# Tuning a nanobody against a bacterial abasic site processing protein

The target is a bacterial abasic site processing protein, and the binder is a nanobody (VHH).

Target sequence: MCGRYASSKGADELIEYFEATLEAPSAVSPAASPAASSPNLAPSWNVAPTAQIYAILDPARLLTTARWGLVPSWAKSLDFAAKTINARVETVADKPSFRSAFKSRRAIIPADGYYEWYTASGPVSRKQPFYICARDRSPLAMAGLYEWWVPSDGGAPVLTATVLTRDATPQIAEIHDRMPLMLPRAAWSEWLGGKLSSVGELLSISETLQELDAYPVSSAVNSSRENRSSLIDPVPLELEQVLW

Starting nanobody: QVQLVESGGGLVQAGDSLRLSCAASGRTDYINTMAWFRQAPGKEREFVAAIWGLRGSTYYADSVRGRFTISKDNAKNTVNLRMNSLKSEDTAIYYCAAARSLLLNGVYSADAYAYWGQGTQVTVSS

In silico complex, binder last:
């Protein structure tokens, strides 16, 4: 499961990098996830499920915000979101929760980088968080899906999103067996436009990505209440061996 | 910071074996990738081999795969390069390098490594 990431870049920087646009003020609806002309989320180095997250949608590469955890339109409550933090690309087209969104409600979920927990060998299973990011520190473009959910009790509609995952590439598999499905710049328009539906094609495209780095970080990130820039500072790897 | 010191270079004949060592000192607890690069006269520095701190995964240039072996000795804070079946084209200055990250595709790129030794000469005569 890919359930934590860093998102400290503001809307203006994301708009420039992704060549995104802002939603014009709307006199119409819905207000469930009201994207302001400049929807600035507070910086977070510890984005967790249920948080508001940036999402980039077609048409026009609109930068907006959504609640993390996709809730299908037919679901009875937001509690469904606990099952939908991620969508496995290998099965996404067939899963009832995702198949409609996979056809026509594609997103890009930007991230500074993401966390995964390495499970170390030993008498007690300990987990070492690693931070994974582009070597040049440019944003990652995680493939996502979105859905509007309308409460049956008359509450405001809620924009919800999920992050697609894939089996990890061999190097990342040394840390964790899943990774976000990341998209190269050349694929953004086709993805957002509803193209790129073959699992084999999506896996192949995601393997041509920017160079990634991974390094151990403090277990302080384990608590979703922690939010400070030092969460992405490197720490020594002490769980299995000191190399040097 | 981190200091890297290579040793074990020398003059050998084609077909011989040689073992290089790289001793690391300083803040080595932050190092997660170590590598060997080499540079022949008039050529660019090229990747030879690398090893990750996590689980010891290894990477090799095609030109040395099957002949060279990178390994680590945690007790001595060293990384070794065993070079078998040496050829004249292996003649170069060999450099030890280190990075604070587990380098993914960057493992092959000299630009990804922050720390470098001064090098040790390997000369393979025919």
């Amino acid at each position: 499961m890919c359930g934590r990431y860093a998102s400290s870049k503001g809307a203006d920087e994301l708009i420039e990098y992704f060549e995104a646009t802002l939603e014009a003020p709307s006199a119409v609806s819905p207000a469930a996830s009201p994207a302001a002309s400049s929807p600035n989320l507070a910086p977070s180095w510890n984005v967790a499920p249920t948080a508001q997250i940036y999402a980039i949608l077609d048409p026009a590469r609109l930068l907006t915000t959504a609640r993390w955890g996709l809730v299908p339109s037919w679901a009875k409550s937001l509690d469904f979101a606990a099952k939908t933090i991620n969508a496995r690309v290998e099965t996404v087209a067939d899963k009832p929760s995702f198949r409609s969104a996979f056809k026509s409600r594609r997103a890009i979920i930007p991230a500074d980088g993401y966390y995964e927990w390495y499970t170390a060998s030993g008498p007690v299973s300990r987990k070492q968080p690693f931070y994974i990011c582009a070597r040049d520190r440019s944003p990652l473009a995680m493939a996502g899906l979105y859905e509007w959910w309308v409460p049956s009790d008359g509450g405001a509609p809620v924009l919800t999103a999920t992050v697609l995952t894939r089996d990890a590439t061999p190097q990342i598999a040394e840390i964790h067996d899943r990774m976000p499905l990341m998209l190269p710049r050349a694929a953004w328009s086709e993805w957002l436009g509803g193209k790129l539906s073959s699992v084999g094609e999506l896996l192949s495209i995601s393997e041509t990505l920017q160079e990634l780095d991974a390094y151990p970080v403090s277990s302080a990130v384990n608590s979703s209440r922690e939010n400070r820039s030092s969460l992405i500072d490197p720490v020594p790897l002490e769980l299995e061996q000191v190399l040097w | 910071q981190v200091q890297l010191v290579e040793s074990g270079g020398g003059l050998v004949q084609a077909g011989d074996s040689l073992r290089l060592s790289c001793a690391a000192s300083g803040r080595t607890d932050y190092i997660n990738t170590m590598a060997w690069f080499r540079q022949a006269p008039g050529k660019e520095r090229e990747f030879v081999a690398a090893i990750w701190g996590l689980r010891g995964s290894t990477y090799y240039a095609d030109s040395v795969r099957g002949r060279f072996t990178i390994s680590k000795d945690n007790a001595k804070n060293t990384v070794n390069l065993r070079m078998n079946s040496l050829k004249s084209e292996d003649t170069a200055i060999y450099y030890c390098a280190a990075a604070r990250s587990l380098l993914l595709n960057g493992v092959y790129s000299a630009d990804a490594y922050a720390y470098w030794g001064q090098g040790t000469q390997v000369t393979v005569s025919s």

The site on the target includes a helix from Gln171 to Ile175, strands carrying Tyr118, Phe130 and Leu212 to Pro216, and loops carrying Arg135, Glu211, Pro234 to Leu237 and Trp244. Numbering runs sequentially along each chain, not by an antibody scheme. Residues named here from 118 upward are the target's, and lower numbers are the nanobody's.

All structures and binding outcomes here are computed, and none is measured. Each candidate is built on and compared with the reference, the best design so far, which at first is the starting nanobody.

## 1. I31F

Ile31 in CDR1 rests against the target's Trp244 and shares a backbone hydrogen bond with it. Does predicted binding drop with I31F?

Yes, it drops sharply. Phe31 finds no lasting contact, and Tyr59 loses its hydrogen bond to Gln171, although Asn105 gains contacts with Glu211 and Leu212. The rigid ring may not fit where the branched isoleucine sits.

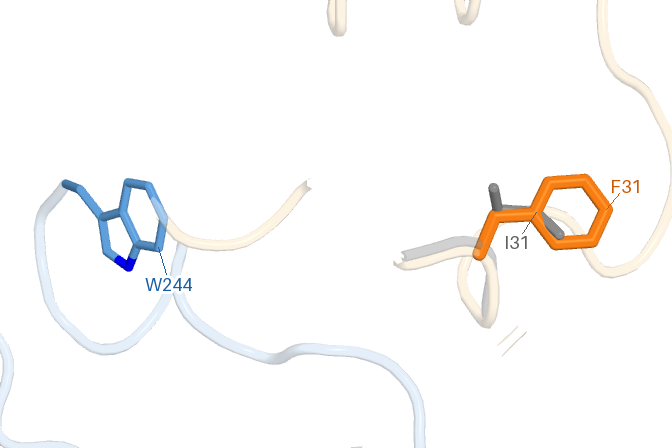
I31F beside target Trp244, with the old side chain in gray, the new one in orange and the target in blue. Throughout, dashed lines are the polar contacts of just the one model drawn; the description keeps to bonds found in a majority of the models.

## 2. T28S/W52Y

Thr28 in CDR1 only grazes Trp244, while Trp52 in CDR2 lies against the target helix at Gln171 and Glu174. Can T28S/W52Y be regarded as beneficial?

Yes, it is predicted to be beneficial, and it becomes the reference. Ser28 still grazes Trp244, and Tyr52 keeps only Glu174. Leu54 and Arg55 gain contacts with Glu174, while hydrogen bonds from Tyr59 and Leu104 to Gln171 disappear. A smaller ring may let CDR2 settle closer, though neither replacement is tested alone.

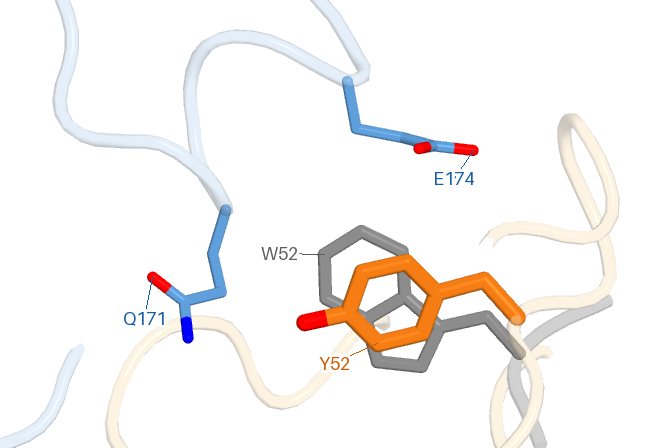
W52Y with target Gln171 and Glu174.

## 3. Y59V/R100N/A112V

Tyr59 in CDR2 leans on Gln171. In CDR3, Arg100 brushes Tyr215 and Ala112 meets Arg135. Does Y59V/R100N/A112V leave predicted binding increased, decreased or unchanged?

Greatly decreased. The nanobody can no longer be placed reliably on the target. Valine may be too short at 59 or too bulky at 112, but the replacements cannot be separated.

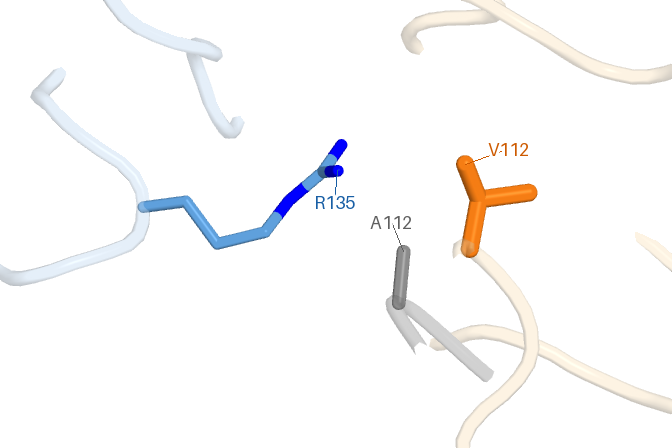
A112V with target Arg135.

## 4. L102I/L104D

In CDR3, Leu102 contacts Phe130 and Ile175 and pairs its backbone with Ala214. Leu104 nestles among Gln171, Ile172 and Leu212 to Ala214. Does modelled binding fall with L102I/L104D?

Yes, it falls steeply, and no dependable binding mode emerges. Aspartate would put a charge in a largely nonpolar pocket near Asp213, a plausible cost. Isoleucine's different branching may also contribute.

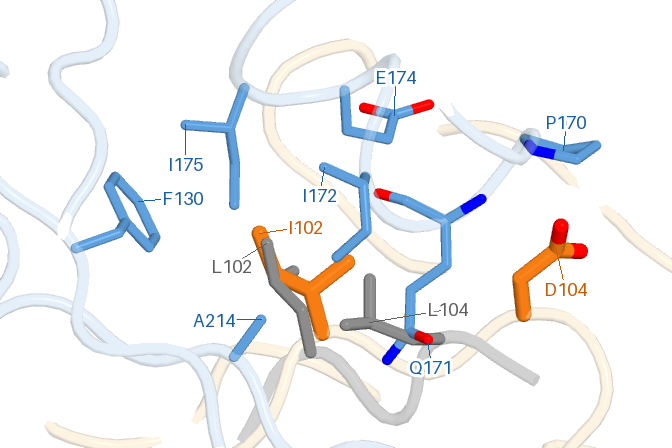
L102I/L104D with target residues including Phe130, Ile172, Ile175 and Ala214.

## 5. G53F

Gly53 in CDR2 makes only glancing contact with Leu237, Val242 and Trp244. Is G53F expected to help the nanobody engage the target?

No, it is inconsequential in the prediction, and it is not kept. Phe53 merely skims Leu237. Leu102 gains contact with Ala214, while Leu54 and Arg55 lose contacts with Glu174. The ring seems tolerated without finding a pocket.

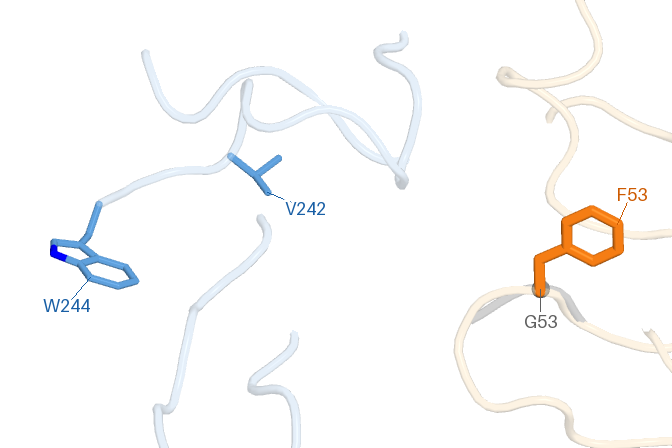
G53F with target Val242 and Trp244.

## 6. N105S

Asn105 in CDR3 hydrogen-bonds to the target backbone at Gln210 and Leu212 and sits against Glu211. Is predicted binding higher, lower or the same with N105S?

Far lower, with the complex left uncertain. Serine is also polar, but it probably lacks the reach and the paired donor and acceptor that let an amide bridge backbone groups.

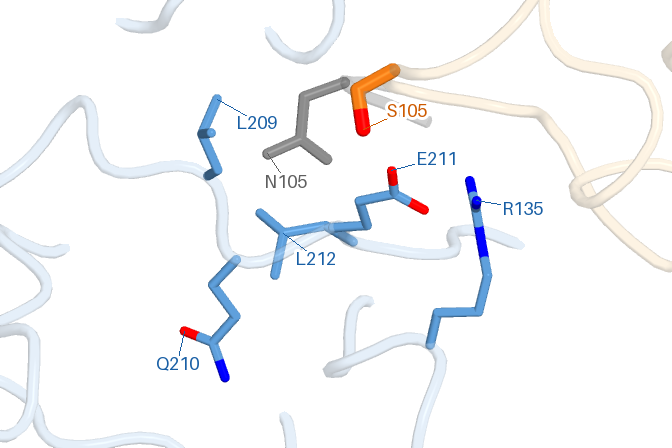
N105S with target Arg135 and Leu209 to Leu212.

## 7. R55K/L104M/G106S

Arg55 in CDR2 contacts Tyr118 and Glu174, with a backbone hydrogen bond to the latter. Leu104 fills its pocket by Ile172, and Gly106 grazes Glu211. Does computed binding drop with R55K/L104M/G106S?

Yes, it drops heavily, leaving no trustworthy placement. Lysine keeps the charge and methionine stays nonpolar, so shape may matter, as may the backbone freedom of glycine. No single replacement can be blamed.

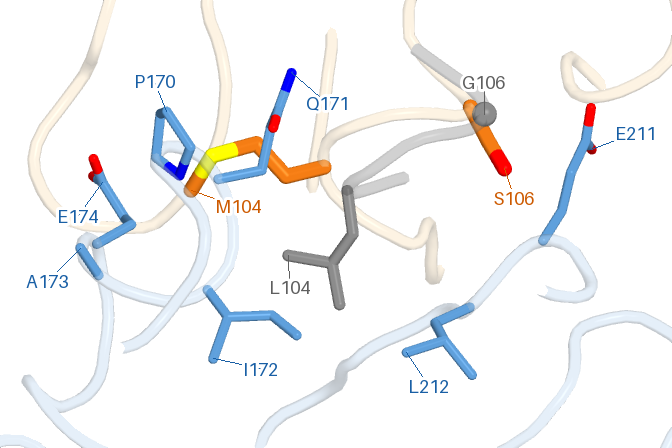
L104M/G106S laid onto the reference's pose, with target Pro170 to Glu174, Glu211 and Leu212.

## 8. N32Q/Y52S

Asn32 in CDR1 lightly brushes Pro216 and Leu237, and Tyr52 rests on Glu174. Can N32Q/Y52S be counted as beneficial?

No, it is predicted to be detrimental. Gln32 reaches Pro216, but Ser52 hardly meets Glu174. Arg55 loses Tyr118 and its hydrogen bond to Glu174, and Asn105 lets go of Gln210. Removing the ring may leave CDR2 unsupported, though this pair alone cannot show that.

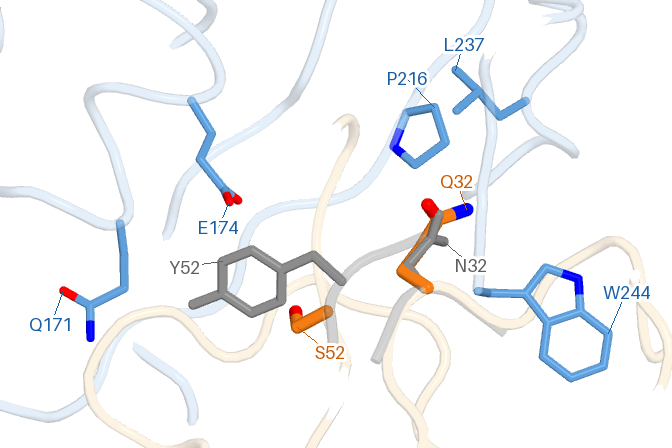
N32Q/Y52S with target Gln171, Glu174, Pro216, Leu237 and Trp244.

## 9. N32F/S101W

Asn32 sits at the fringe of Pro216 and Leu237, and Ser101 in CDR3 touches Asp213. Does N32F/S101W increase predicted binding, decrease it or leave it unchanged?

It decreases it greatly. Phe32 contacts Pro216 and Leu237, and Trp101 spreads over Asp213, Tyr215 and Pro234. However, Leu54 loses Leu237, Leu102 loses Phe130 and Ala112 loses Arg135. The added bulk may prop the interface open.

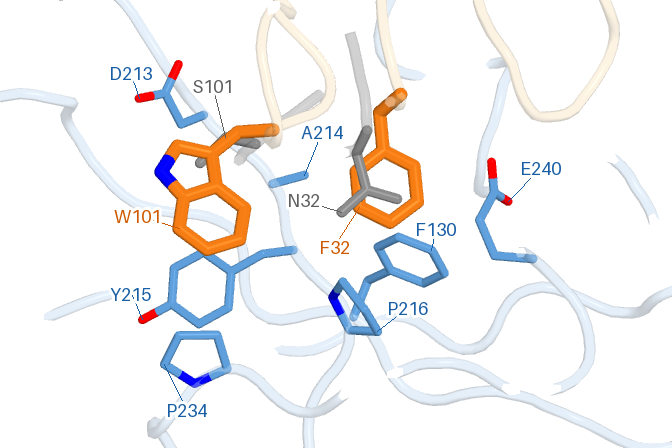
N32F/S101W with target residues including Asp213, Tyr215, Pro216 and Pro234.

## 10. Y30D/G106D/S109M

Tyr30 in CDR1 lies along Pro234, Val235 and Pro236. In CDR3, Gly106 skims Glu211 and Ser109 has no persistent partner. Does predicted binding drop with Y30D/G106D/S109M?

Yes, it drops so far that the docking becomes unreliable. Asp30 would offer a charge to a nonpolar stretch, and Asp106 could repel Glu211. Either might explain the result, and the part played by Met109 is unknown.

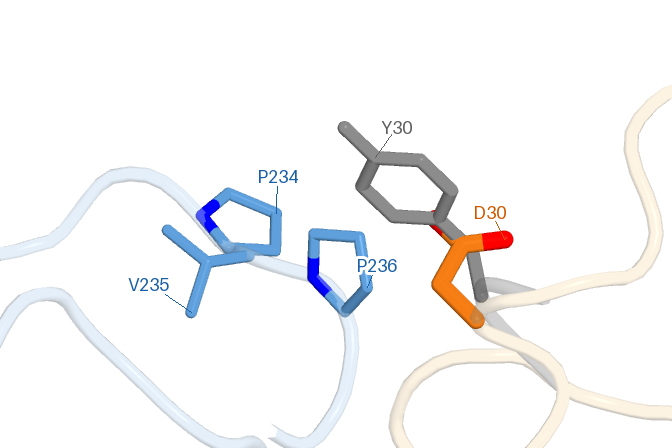
Y30D laid onto the reference's pose, with target Pro234, Val235 and Pro236.

## 11. L102T

Leu102 sits against Phe130 and Ile175, with its backbone bonded to Ala214. Is L102T beneficial for modelled engagement of the target?

No, it is strongly detrimental in the model, which finds no convincing complex. Threonine is shorter and more polar, so it likely underfills this nonpolar patch. Like the isoleucine in candidate 4, it also branches next to the backbone.

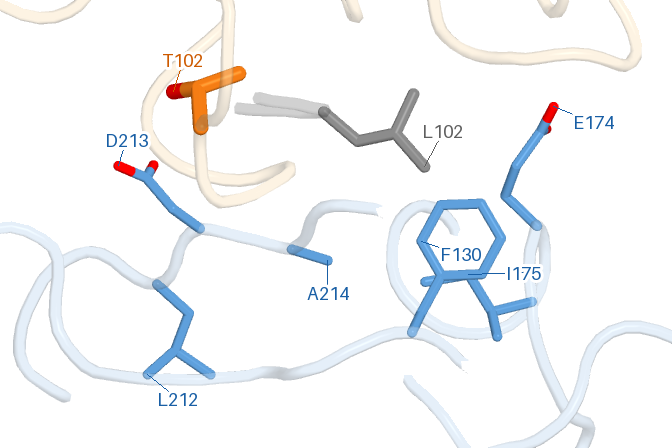
L102T laid onto the reference's pose, with target residues including Phe130, Ile175 and Ala214.

## 12. Y52V

Tyr52 holds its ring against Glu174 on the target helix. With Y52V, is predicted binding increased, decreased or unchanged?

Decreased, by a wide margin. Val52 keeps no contact. Arg55 and Asn105 lose hydrogen bonds to Glu174 and Gln210, and Leu104 stops resting on Leu212, although Ser101 gains a bond to Ala214. Like serine, valine appears too short to brace CDR2 against the helix.

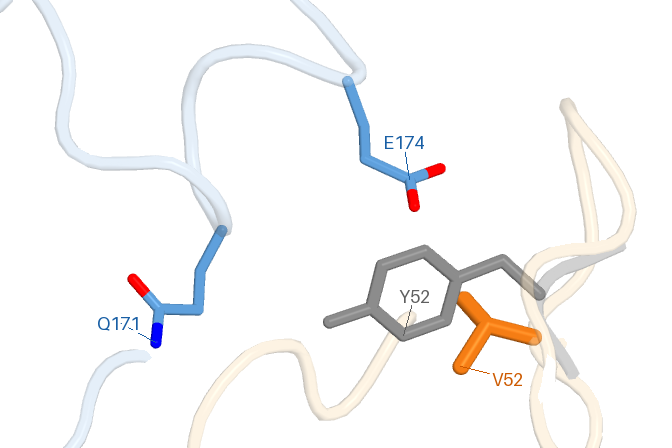
Y52V with target Gln171 and Glu174.

## 13. N32Q

Asn32 comes only just within reach of Pro216 and Leu237. Does predicted binding drop with N32Q alone?

No, it climbs, and this candidate becomes the reference. Gln32 settles against Pro216, probably thanks to its extra methylene. Leu102 gains Ala214, and Asn105 trades contacts with Glu211 and Leu212 for a backbone hydrogen bond to Gln171. This result points to Y52S as the liability in candidate 8.

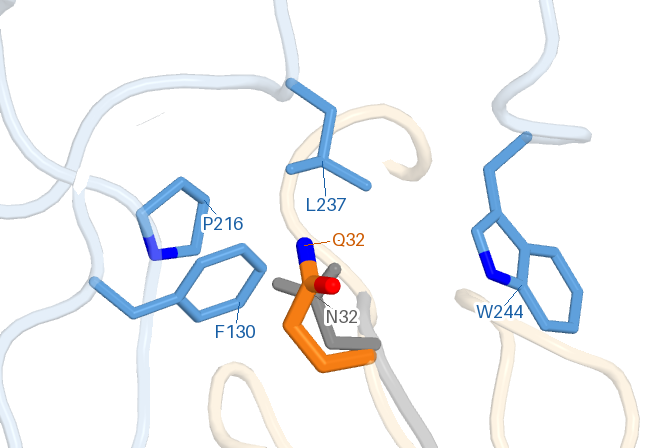
N32Q with target Phe130, Pro216, Leu237 and Trp244.

## 14. Y59F

Tyr59 in CDR2 rests against Gln171. Can Y59F be regarded as beneficial?

No, it is predicted to be detrimental. Phe59 drifts out of contact, and Asn105 loses its backbone hydrogen bond to Gln171. Only the hydroxyl is removed, so its reach or polarity probably suits the glutamine, even though it forms no hydrogen bond there in the reference.

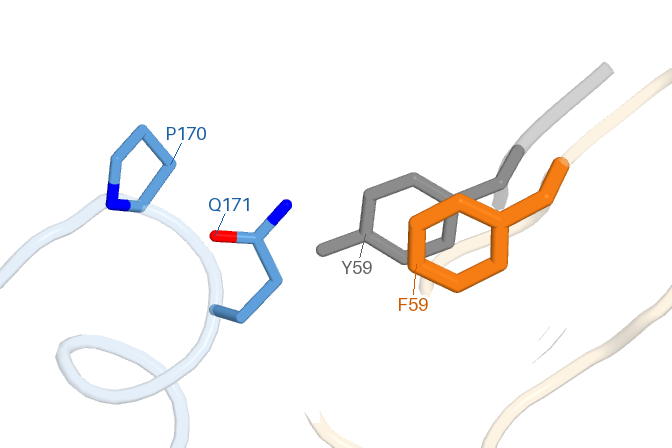
Y59F with target Pro170 and Gln171.

## 15. S101G/S109R/D111T

In CDR3, Ser101 contacts Asp213, Ser109 grazes Arg135 and Glu211, and Asp111 grazes Arg135. Is computed binding stronger, weaker or the same with S101G/S109R/D111T?

Much weaker. Arg109 forms a salt bridge with Glu211, Ala112 gains a backbone hydrogen bond to Arg135, and Thr111 stays marginal. But Gly101 gives up Asp213, Leu102 loses contact with Ala214, and Asn105 loses its bond to Gln171. Glycine may loosen the loop, though it is not tested alone.

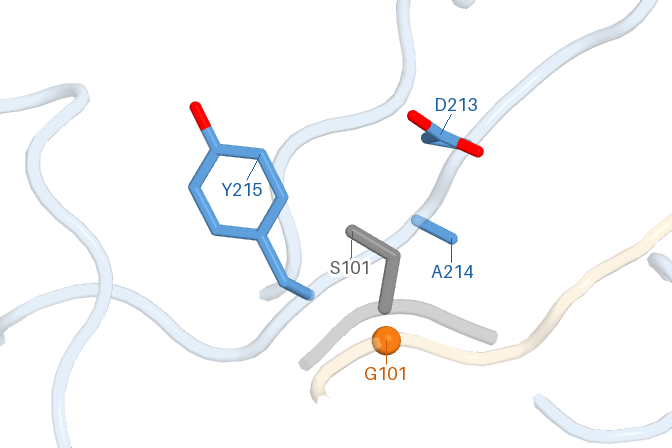
S101G with target Asp213, Ala214 and Tyr215.

## 16. Y52R

In the current reference, Tyr52 lies on Glu174 and hydrogen-bonds to Gln171. Does predicted binding drop with Y52R?

Yes, it drops. Arg52 makes a salt bridge with Glu174, and Ile51 and Ser101 gain contacts. However, Leu54 loses Glu174, and Arg55 loses Tyr118 and its hydrogen bond to Glu174. A matching charge apparently cannot replace the support of a ring.

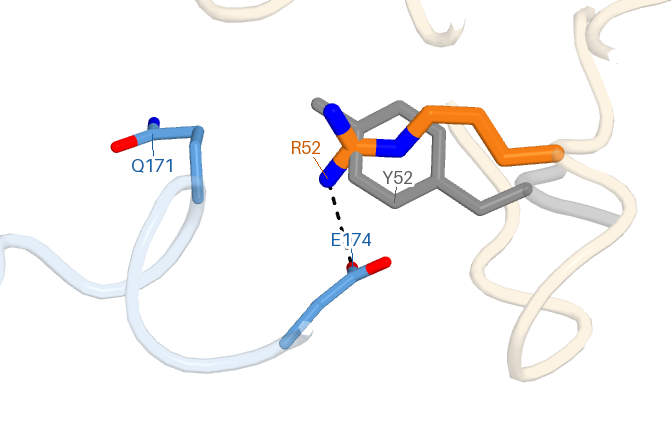
Y52R with target Gln171 and Glu174.

## 17. G53F/R100L/S109K

Gly53 skims Leu243 and Trp244, Arg100 brushes Tyr215, and Ser109 lies at the edge of Arg135 and Glu211. Is G53F/R100L/S109K expected to benefit engagement of the target?

Yes, it is predicted to be beneficial, and all three replacements are kept. Lys109 forms a salt bridge with Glu211, and Phe53 gains a backbone hydrogen bond with Trp244. Leu100 still only brushes Tyr215, and Arg55 loses its hydrogen bond to Glu174. The credit cannot be divided: G53F alone is neutral on an earlier reference, and a similar salt bridge does not rescue candidate 15.

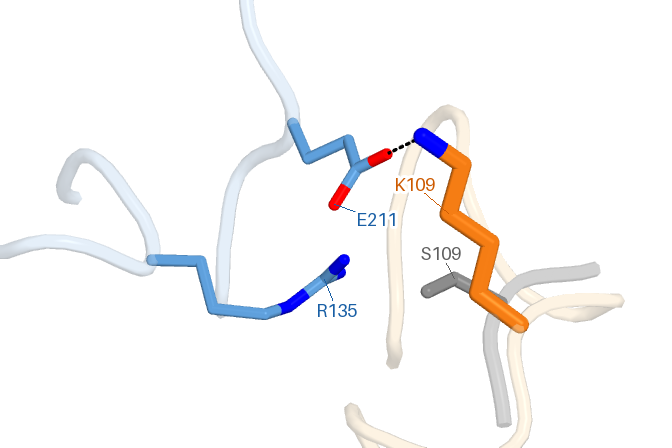
S109K with target Arg135 and Glu211.

## What this target wants from a binder

The best design is candidate 17, which carries T28S/N32Q/W52Y/G53F/R100L/S109K. It is predicted to bind far better than the starting nanobody, with a confidently modelled interface.

Final nanobody: QVQLVESGGGLVQAGDSLRLSCAASGRSDYIQTMAWFRQAPGKEREFVAAIYFLRGSTYYADSVRGRFTISKDNAKNTVNLRMNSLKSEDTAIYYCAAALSLLLNGVYKADAYAYWGQGTQVTVSS

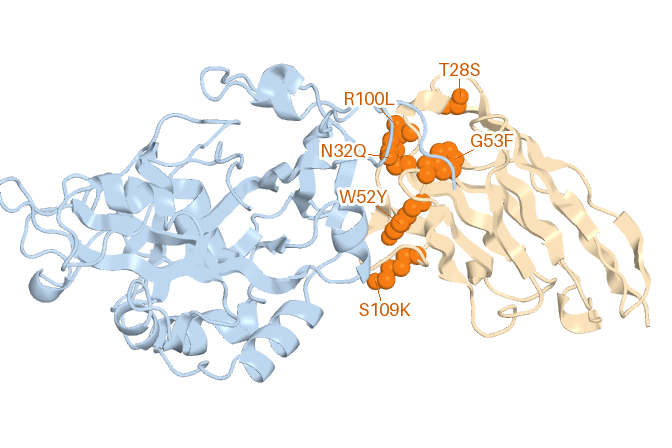
The whole final complex, with the target in pale blue, the nanobody in pale orange and the side chains that differ from the start as orange spheres.

In CDR3, the predictions favor leucines at 102 and 104. They cover the target's nonpolar Ile172, Ile175, Leu212 and Ala214 while their backbones pair with its strand. Beside them, the preferred residues are a small, polar serine at 101 against Asp213 and asparagine at 105. Lysine at 109 complements Glu211, though its own contribution is unproven.

In CDR2, the predictions favor tyrosines at 52 and 59 against the helix at Glu174 and Gln171. Leu54 covers Tyr118 and Phe130, Arg55 meets Tyr118 and Glu174, and Ser57 hydrogen-bonds to Glu174. In CDR1, they favor tyrosine at 30 along Pro234 to Pro236, and glutamine at 32 to reach Pro216. Isoleucine is preferred to phenylalanine at 31, although it has no lasting target contact in the final design.

The predictions argue against shortening the side chains at 52, 102 or 105, putting arginine at 52, or removing the hydroxyl at 59. Less certainly, since these appear only in combinations, they disfavor acidic residues at 30, 104 and 106 and paired bulky rings at 32 and 101. Throughout, a new salt bridge or a larger contact patch is no guarantee of better predicted binding when neighboring residues lose their hold.